# Fitting a nanobody to a leucine-rich repeat protein

How does a binder grip a surface where greasy and charged groups sit side by side? This site, on a leucine-rich repeat-containing protein from Candidatus Electronema aureum, mixes aromatic rings and acidic side chains across its strands and loops, with helices nearby. A binder must cover the nonpolar parts while offering hydrogen bonds to the polar groups it takes away from water.

Target sequence: MSKEEALRRIKEAAETGATELNLDFQKLTELPLELFQLTNLTCLALVHNHLTSLPPEIVQLTNLRELWLYGNPLTSPPIEIAYKGIKAIREYFAAAKEGTKE

Starting nanobody: QVQLVESGGGLVQAGGSLRLSCAASGATISSLIVTWFRQAPGKEREFVAAVASSSRFTTYLPSVKGRFTISRDNAKNTVYLQMSSLKPEDTAVYYCGGDSPPDNLLKLPIDYWGQGTQVTVSS

Predicted structure:
Amino acid sequence: MSKEEALRRIKEAAETGATELNLDFQKLTELPLELFQLTNLTCLALVHNHLTSLPPEIVQLTNLRELWLYGNPLTSPPIEIAYKGIKAIREYFAAAKEGTKE
Amino acid sequence: QVQLVESGGGLVQAGGSLRLSCAASGATISSLIVTWFRQAPGKEREFVAAVASSSRFTTYLPSVKGRFTISRDNAKNTVYLQMSSLKPEDTAVYYCGGDSPPDNLLKLPIDYWGQGTQVTVSS
Repeated sequence: MSKEEALRRIKEAAETGATELNLDFQKLTELPLELFQLTNLTCLALVHNHLTSLPPEIVQLTNLRELWLYGNPLTSPPIEIAYKGIKAIREYFAAAKEGTKE
Repeated sequence: QVQLVESGGGLVQAGGSLRLSCAASGATISSLIVTWFRQAPGKEREFVAAVASSSRFTTYLPSVKGRFTISRDNAKNTVYLQMSSLKPEDTAVYYCGGDSPPDNLLKLPIDYWGQGTQVTVSS
């Protein structure tokens, strides 16, 4: 049910070119891949879901300035990294993606 | 130094309304993500609503969505929580918090907290 509602909101955001998306309280255990096509987003709220990790694709949201993660059981990125904000999260994934040097 | 001061709490009958204010000094409210939390006796502090630092973006606890409205008045350096259709289960001390270089809302404690304002809803 909540994944269907999240997909509905994502589709609406894509159609309207929205810069803000609220997916709070949707019981998500993972983020729908369609989310990462919303490159106009500046604010993404994911408060009180069941996310244990953020996928590396989150860095595709290059305009993102506010990412609201309160109330998720995150272990990746480590909570101390996520506390420092979206810039630190991007750096974490850049460092973890050590491959492709030369 | 940054201070947040809540006001507007009180005793109200079920079905009634209150507007809480979170006034900032020492910082511009528009530079903060502002969050309202509440805590009833014997319970953990609960997220209620938040408003973005850079936009009109808002987020609500599902049980208050449609009844509460968070808003920002930058000219008055104040964030409001308009509470309507109040229920006895809304009884709590309400706190505003601000996160002053926020690019996410992940954790408690937030950078700045107010002292709290009591809201009591009688049946």

All structures and effects on binding here are computed predictions, not laboratory measurements. Numbering runs sequentially along each chain, without an antibody scheme. Target residues are labelled as such, and all others belong to the binder.

At the start, I33 in the binding loop CDR1 and A50, A52, F57 and T59 in CDR2 surround target W68. The framework covers target F25 and Y70, while CDR3 reaches target Y83 and I86. Each mutant is compared with the working design, the best one so far.

## 1. S55L + D103E

In CDR2, S55 hydrogen-bonds to target E20. In CDR3, D103 lies against target G85 and I86, bonding to the latter's backbone. The predicted verdict is an impaired binder.

L55 touches target E20, C43 and W68, while E103 keeps the old contacts and adds a bond to the backbone of target K87. Replacing a carboxylate's hydrogen-bond partner with hydrocarbon may cost more than these additions repay.

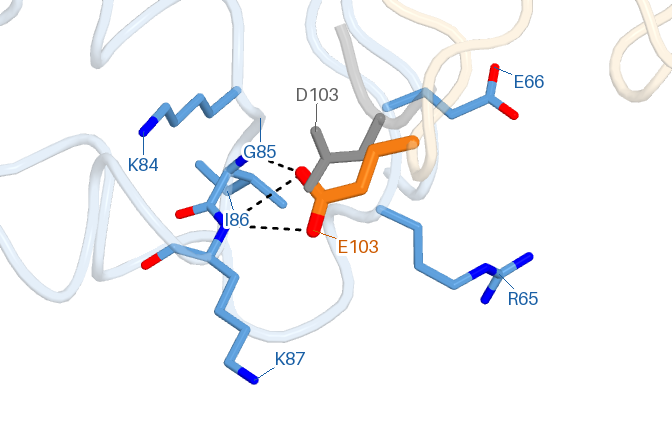
D103E near target G85, I86 and K87, with the old side chain gray, the new one orange and target residues blue. These views use one predicted model apiece and draw its polar contacts as dashes; a bond that most other predictions lack is treated as absent in the text.

## 2. S54Q + F57L + L108P

S54 in CDR2 grazes target R65 and E66, F57 spreads over target E20, L21, N22, C43, A45 and W68, and L108 in CDR3 rests on target Y70. Relative to the working design, this mutant is predicted to be detrimental to binding.

The Q54 backbone bonds to target E66 and P108 adds target Y83, but L57 loses target E20 and L21. Leucine probably cannot cover the strands as a broad ring does.

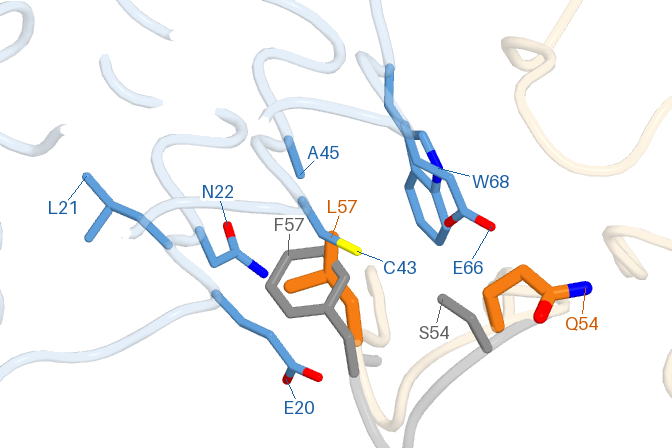
F57L and S54Q with target E20, L21, N22, E66 and W68.

## 3. A52S + N104V + L108G

A52 sits on target W68, N104 in CDR3 only brushes target L67 and W68, and L108 contacts target Y70. With these substitutions included, the binder is expected to outbind the working design, and all three are carried forward.

S52 stays on target W68, V104 settles against target G85 and I86, and G108 nearly releases target Y70. Elsewhere, R56 forms a salt bridge with target E20 and K107 reaches target I79. Valine plausibly suits its nonpolar patch better than asparagine would, although its contribution is not isolated.

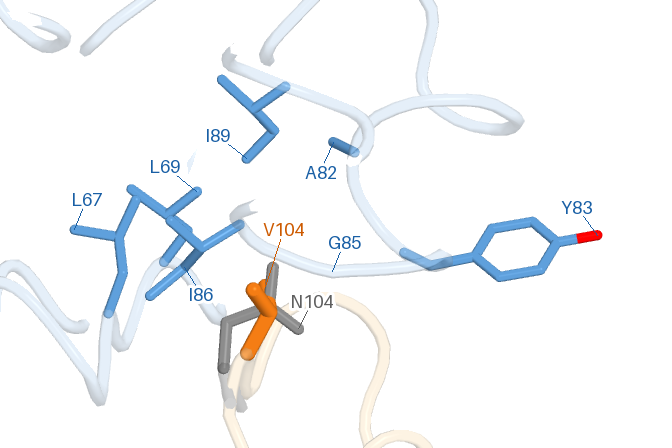
N104V among target L67, A82, G85, I86 and I89.

## 4. S53A + P102S

S53 in CDR2 lightly touches target E66, and P102 in CDR3 has no stable partner. The computed verdict is a weaker binder.

A53 leaves the target, S102 bonds to the backbone of target Y83, and S54 bonds to target E66. However, F57 slips off target L21 and N22, and T59 stops packing against target D24. A shift of CDR2 may outweigh the new bonds.

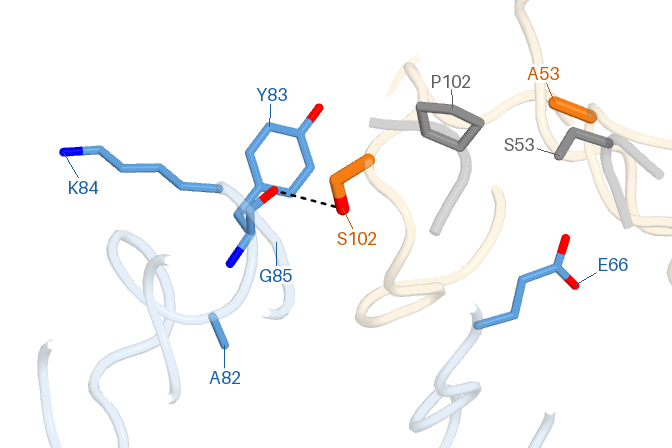
P102S and S53A with target E66, Y83 and K84.

## 5. I33L + S53A + K107E

I33 leans on target W68, S53 skims target E66, and K107 in CDR3 lies along target I79 and Y83. The combination is predicted to harm binding.

L33 and A53 keep much the same contacts, while E107 moves to target Y70 and bonds to the backbone of target G71. These contacts do not reveal which substitution is responsible.

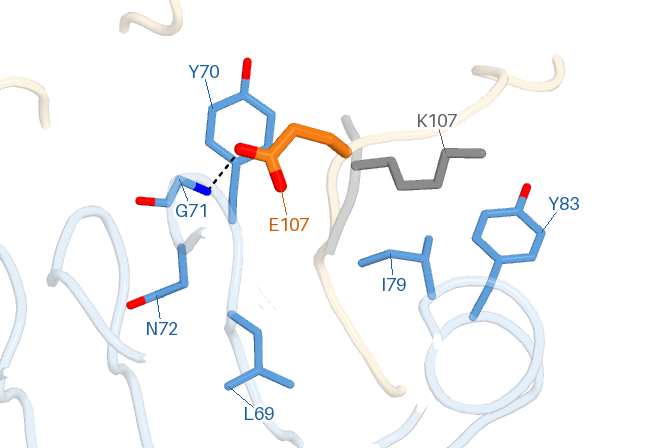
K107E with target Y70, G71, I79 and Y83.

## 6. F57L + T59W + K107Y

F57 covers the target's strands, T59 hydrogen-bonds to target D24 and touches target W68, and K107 contacts target I79 and Y83. Carrying this set, the binder is expected to fall far short of the working design.

No reliable bound arrangement emerges, so new contacts cannot be read. Shrinking F57 while forcing a bulky indole into the place of T59 may dismantle the fit around target W68.

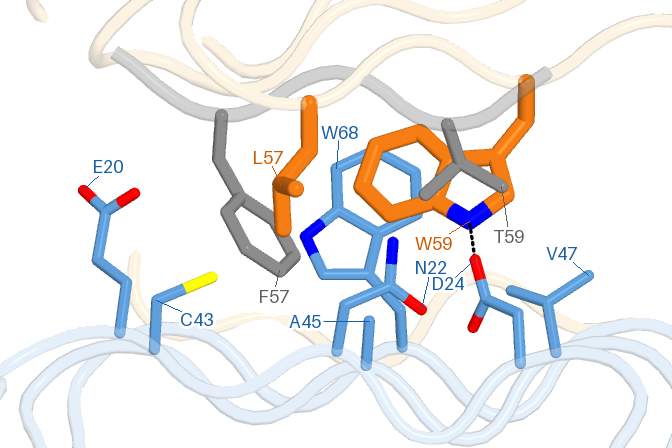
F57L and T59W with target N22, D24, A45 and W68.

## 7. D99L + P101N

In CDR3, D99 makes no lasting target contact, while P101 rests against target Y83 and K84. The modelled verdict is impaired binding.

L99 grazes target Y83, N101 bonds to that residue's backbone, and P109 packs against it. K107 gains target Y70, but both it and L106 lose target I79, and F47 loses target V47. The loop seems to rearrange at the expense of nonpolar packing.

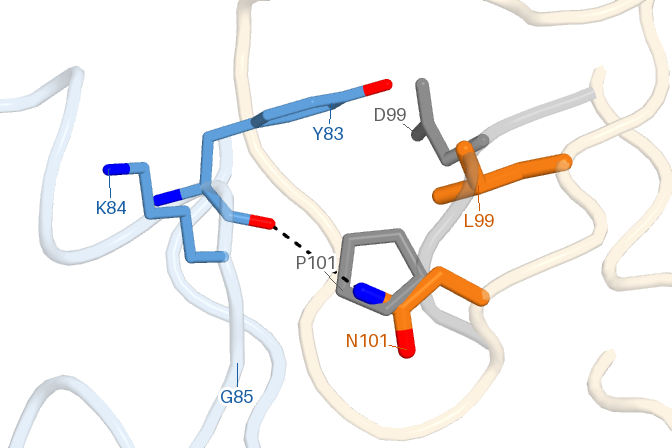
P101N and D99L beside target Y83, K84 and G85.

## 8. K107E + P109A

K107 lies on target I79 and Y83, and P109, also in CDR3, has no steady partner. This pair is predicted to benefit binding, and it joins the working design.

E107 moves onto target Y70 while A109 takes over target Y83. D103 gains packing on target G85, and an S55 hydrogen bond replaces the R56 salt bridge to target E20. K107E also appears in the unsuccessful mutant 5, so its companions matter. Here, removing a proline may let the loop cover both tyrosines.

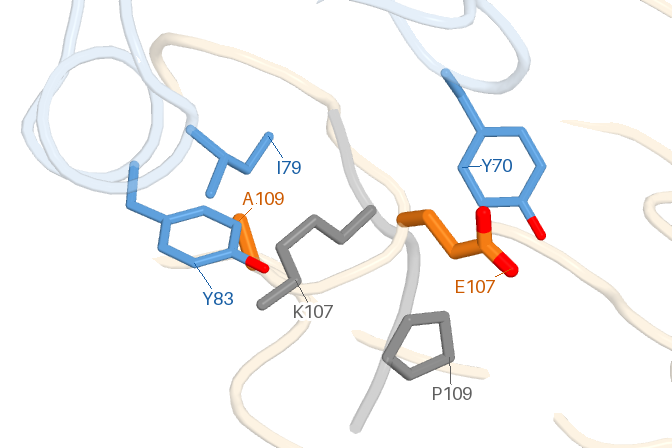
K107E and P109A with target Y70, I79 and Y83.

## 9. T59V + L105S

T59 hydrogen-bonds to target D24. L105 in CDR3 pairs its backbone with those of target L67, L69 and Y70 and lays its side chain on target W68 and Y70. With both substitutions, the binder is predicted to underperform the working design by a wide margin.

V59 adds target V47 but loses the hydrogen bond. S105 keeps the backbone pairing but loses packing on target Y70. Either could hurt, since one removes a hydroxyl beside an acid and the other removes hydrocarbon beside a ring.

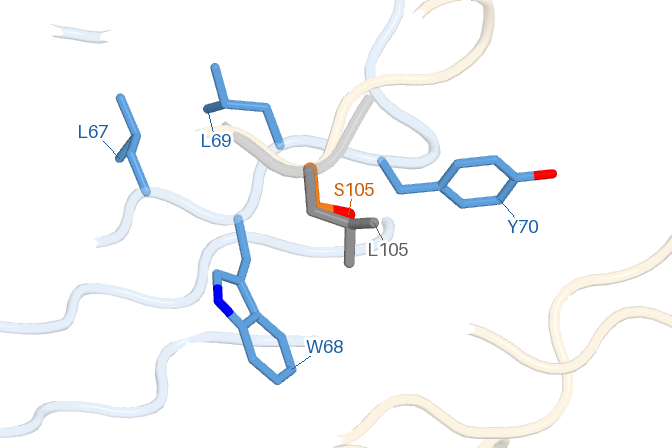
L105S against target L67, W68, L69 and Y70.

## 10. S54G + A109S

S54 now hydrogen-bonds to target R65, and A109 touches target Y83. The predicted verdict is an improved binder, and both substitutions are kept.

G54 only brushes target E66, and S109 only brushes target Y83, so the contacts do not explain the gain. Glycine may let the CDR2 turn adopt a less strained shape.

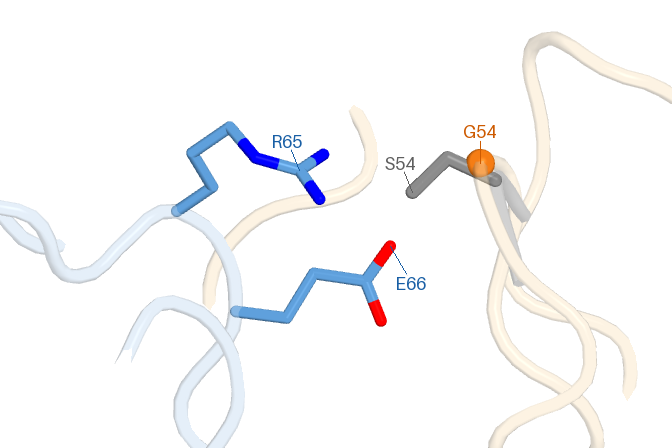
S54G beside target R65 and E66.

## 11. V34M + D99L + P102S

Neither V34 in CDR1 nor D99 holds the target, and P102 just reaches target R65 and E66. This mutant is expected to be strongly detrimental to binding.

M34 and L99 remain off the interface, S102 pairs backbones with target R65, and V104 gains target L69. Meanwhile F47 loses target H48, and the T58 backbone loses its bond to target N22. Position 34 usually faces a nanobody's core, where a longer side chain could displace the loops.

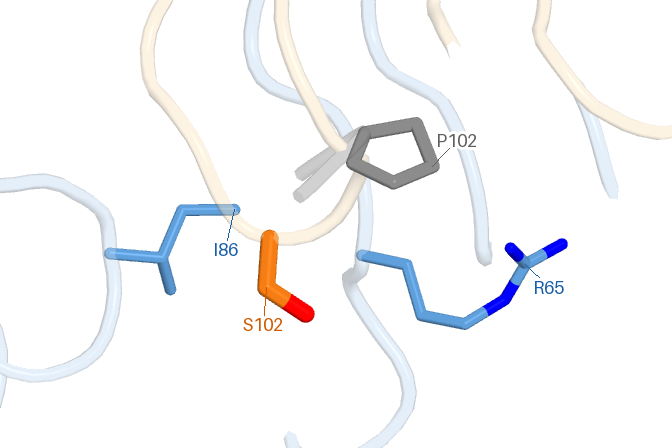
P102S near target R65 and I86, with the old binder laid onto the new pose.

## 12. I33L + V34M + P102S

I33 touches target E66 and W68, V34 has no target partner, and P102 skims target R65 and E66. With this trio present, the binder is predicted to trail far behind the working design.

L33 keeps only target W68, M34 stays out of contact, and S102 grazes target E66. S109 gains target Y83, but F47 loses target H48, and T59 loses its bond to target N22 and its packing on target D24. Sharing V34M + P102S with mutant 11 makes that pair suspect, without separating the two.

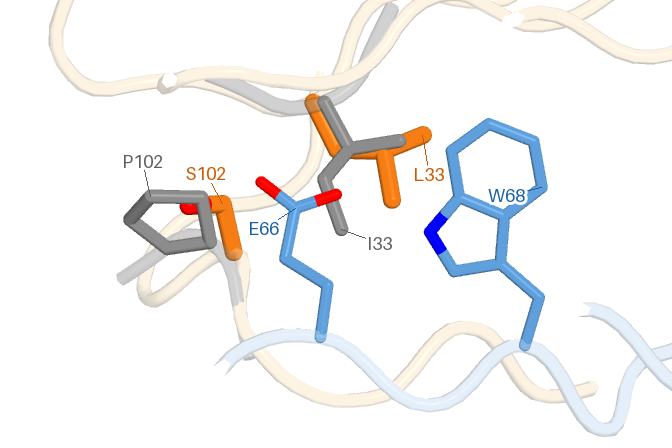
I33L and P102S with target E66 and W68.

## 13. I33L + S53A

I33 contacts target E66 and W68, while S53 bonds to target E66 through both backbone and hydroxyl. The computed verdict is an impaired binder.

L33 withdraws from target E66, and A53 retains only the backbone bond. F47 again loses target H48, and T58 its bond to target N22. Both substitutions loosen the hold on one glutamate, a plausible source of the decline.

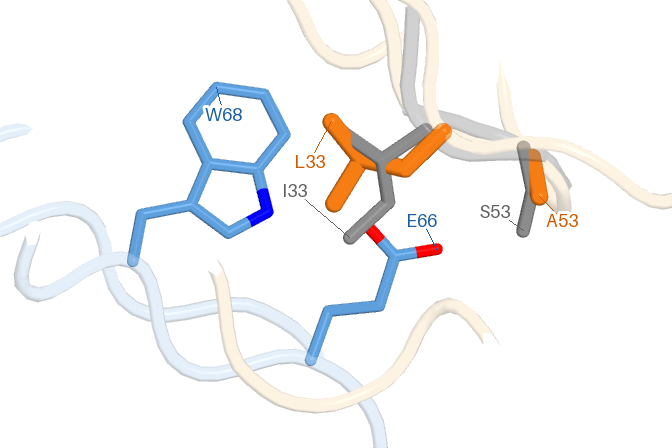
I33L and S53A with target E66 and W68.

## 14. G108P + I110P

Late in CDR3, G108 scarcely meets target Y83, and I110 has no regular target contact. The prolines are predicted to be highly detrimental to binding.

Neither engages the target. P102 and D103 gain contact with target R65 and V104 with target L69, while F47, T58 and D103 lose interactions with target H48, N22 and G85, respectively. Proline restricts the backbone and probably reshapes the loop from a distance.

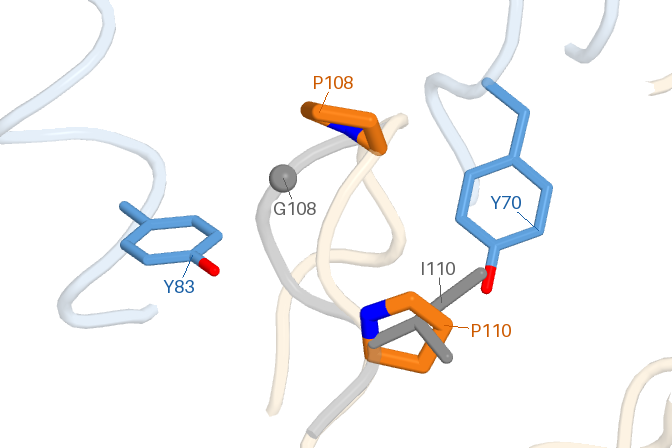
G108P and I110P near target Y70 and Y83.

## 15. T58I + E107L

The backbone of T58 in CDR2 bonds to target N22. E107 lies on target Y70 and bonds to the backbone of target G71. With these substitutions, the binder is expected to underperform the working design severely.

Both bonds disappear, although L107 stays on target Y70. New contacts form elsewhere with target R65 and Y70, while F47 loses target H48 and D103 loses packing on target I86. The missing bonds may have kept both loops in register.

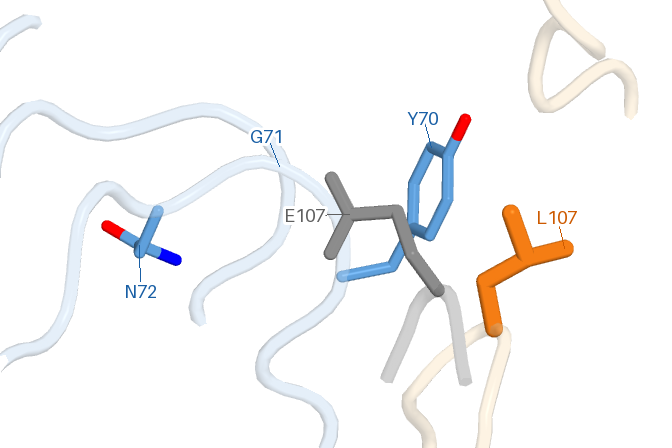
E107L beside target Y70, G71 and N72.

## 16. S53R + V104L

S53 hydrogen-bonds to target E66, and V104 sits against target G85 and I86. The modelled verdict is a poorer binder.

R53 forms a salt bridge with target E66. L104 reaches target L67, A82 and I89, keeping target G85 but leaving target I86. These attractive contacts do not explain the result, though the larger side chains may crowd the interface.

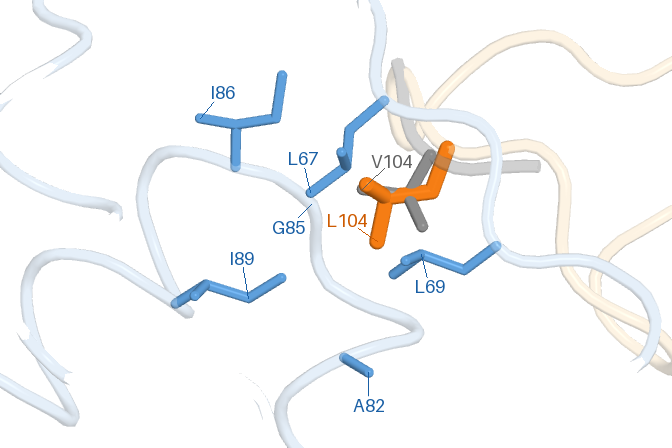
V104L among target L67, A82, G85, I86 and I89.

## 17. S53N + D103L + G108F

S53 bonds to target E66, and G108 grazes target Y83. D103 packs against target G85 and I86 and bonds to the backbones of target L67 and I86. This set is predicted to weaken binding.

N53 and L103 keep only the bonds made by their backbones. L103 shifts to target E66, F108 finds target I79, and V104 loses target I86. Extra packing, including some by F47 and P102, apparently fails to replace the side-chain hydrogen bonds.

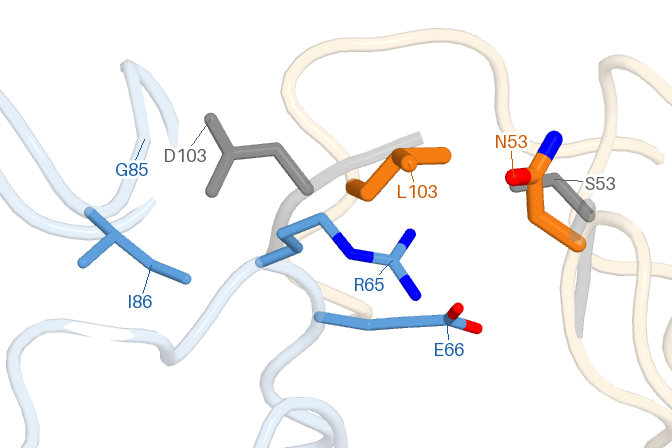
D103L and S53N with target R65, E66, G85 and I86.

## 18. S53N + L106T

S53 holds target E66, while L106 in CDR3 nestles among target L69, I79, A82 and Y83. With this pair included, the binder is expected to lag behind the working design.

N53 again keeps only its backbone bond. T106 loses target L69 and A82, although S109 gains target Y83. Threonine is probably too short and polar for this hollow, but either substitution could be to blame.

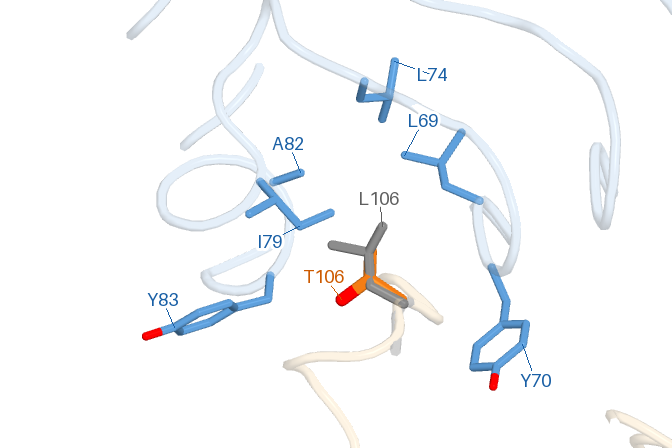
L106T among target L69, I79, A82 and Y83.

## What this target wants

The best design is mutant 10, which differs from the start by A52S + S54G + N104V + K107E + L108G + P109S. It is predicted to bind far better than the starting nanobody, with a confidently modelled interface.

Final sequence: QVQLVESGGGLVQAGGSLRLSCAASGATISSLIVTWFRQAPGKEREFVAAVSSGSRFTTYLPSVKGRFTISRDNAKNTVYLQMSSLKPEDTAVYYCGGDSPPDVLLEGSIDYWGQGTQVTVSS

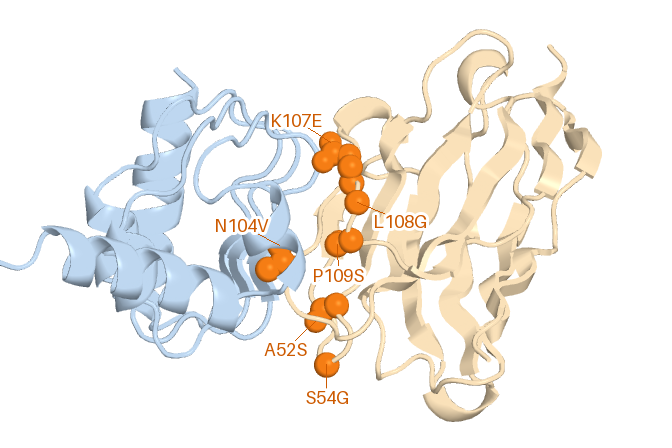
The final complex, with the target pale blue, the binder pale orange and side chains that differ from the start as orange spheres.

Because every mutant combines substitutions, preferences at single positions remain inferences. The predictions favor nonpolar cover for the target's aromatic rings. I33, A50, F57 and L105 enclose target W68, with the broad F57 ring also spanning the strands. F37, F47 and L105 meet target Y70, and L61 and P62 cover target F25. Toward the helices, they favor a compact valine at 104 and a full leucine at 106.

Beside the target's acids, the predictions favor small hydroxyl side chains: S52 and S53 for target E66, S55 for target E20, and T59 for target N22 and D24. The binder's own acids, D103 and E107, suit the backbone at target I86 and G71. Backbone bonds from T58, D103 and L105 complete the fit, and glycine is well accommodated at 54 and 108.

The predictions argue against trading these hydrogen bonds for hydrocarbon, shrinking F57, L105 or L106, replacing S53, or placing proline at 108. Mutants containing I33L, V34M, D99L or P102S also consistently fare worse, so even positions with little target contact deserve care.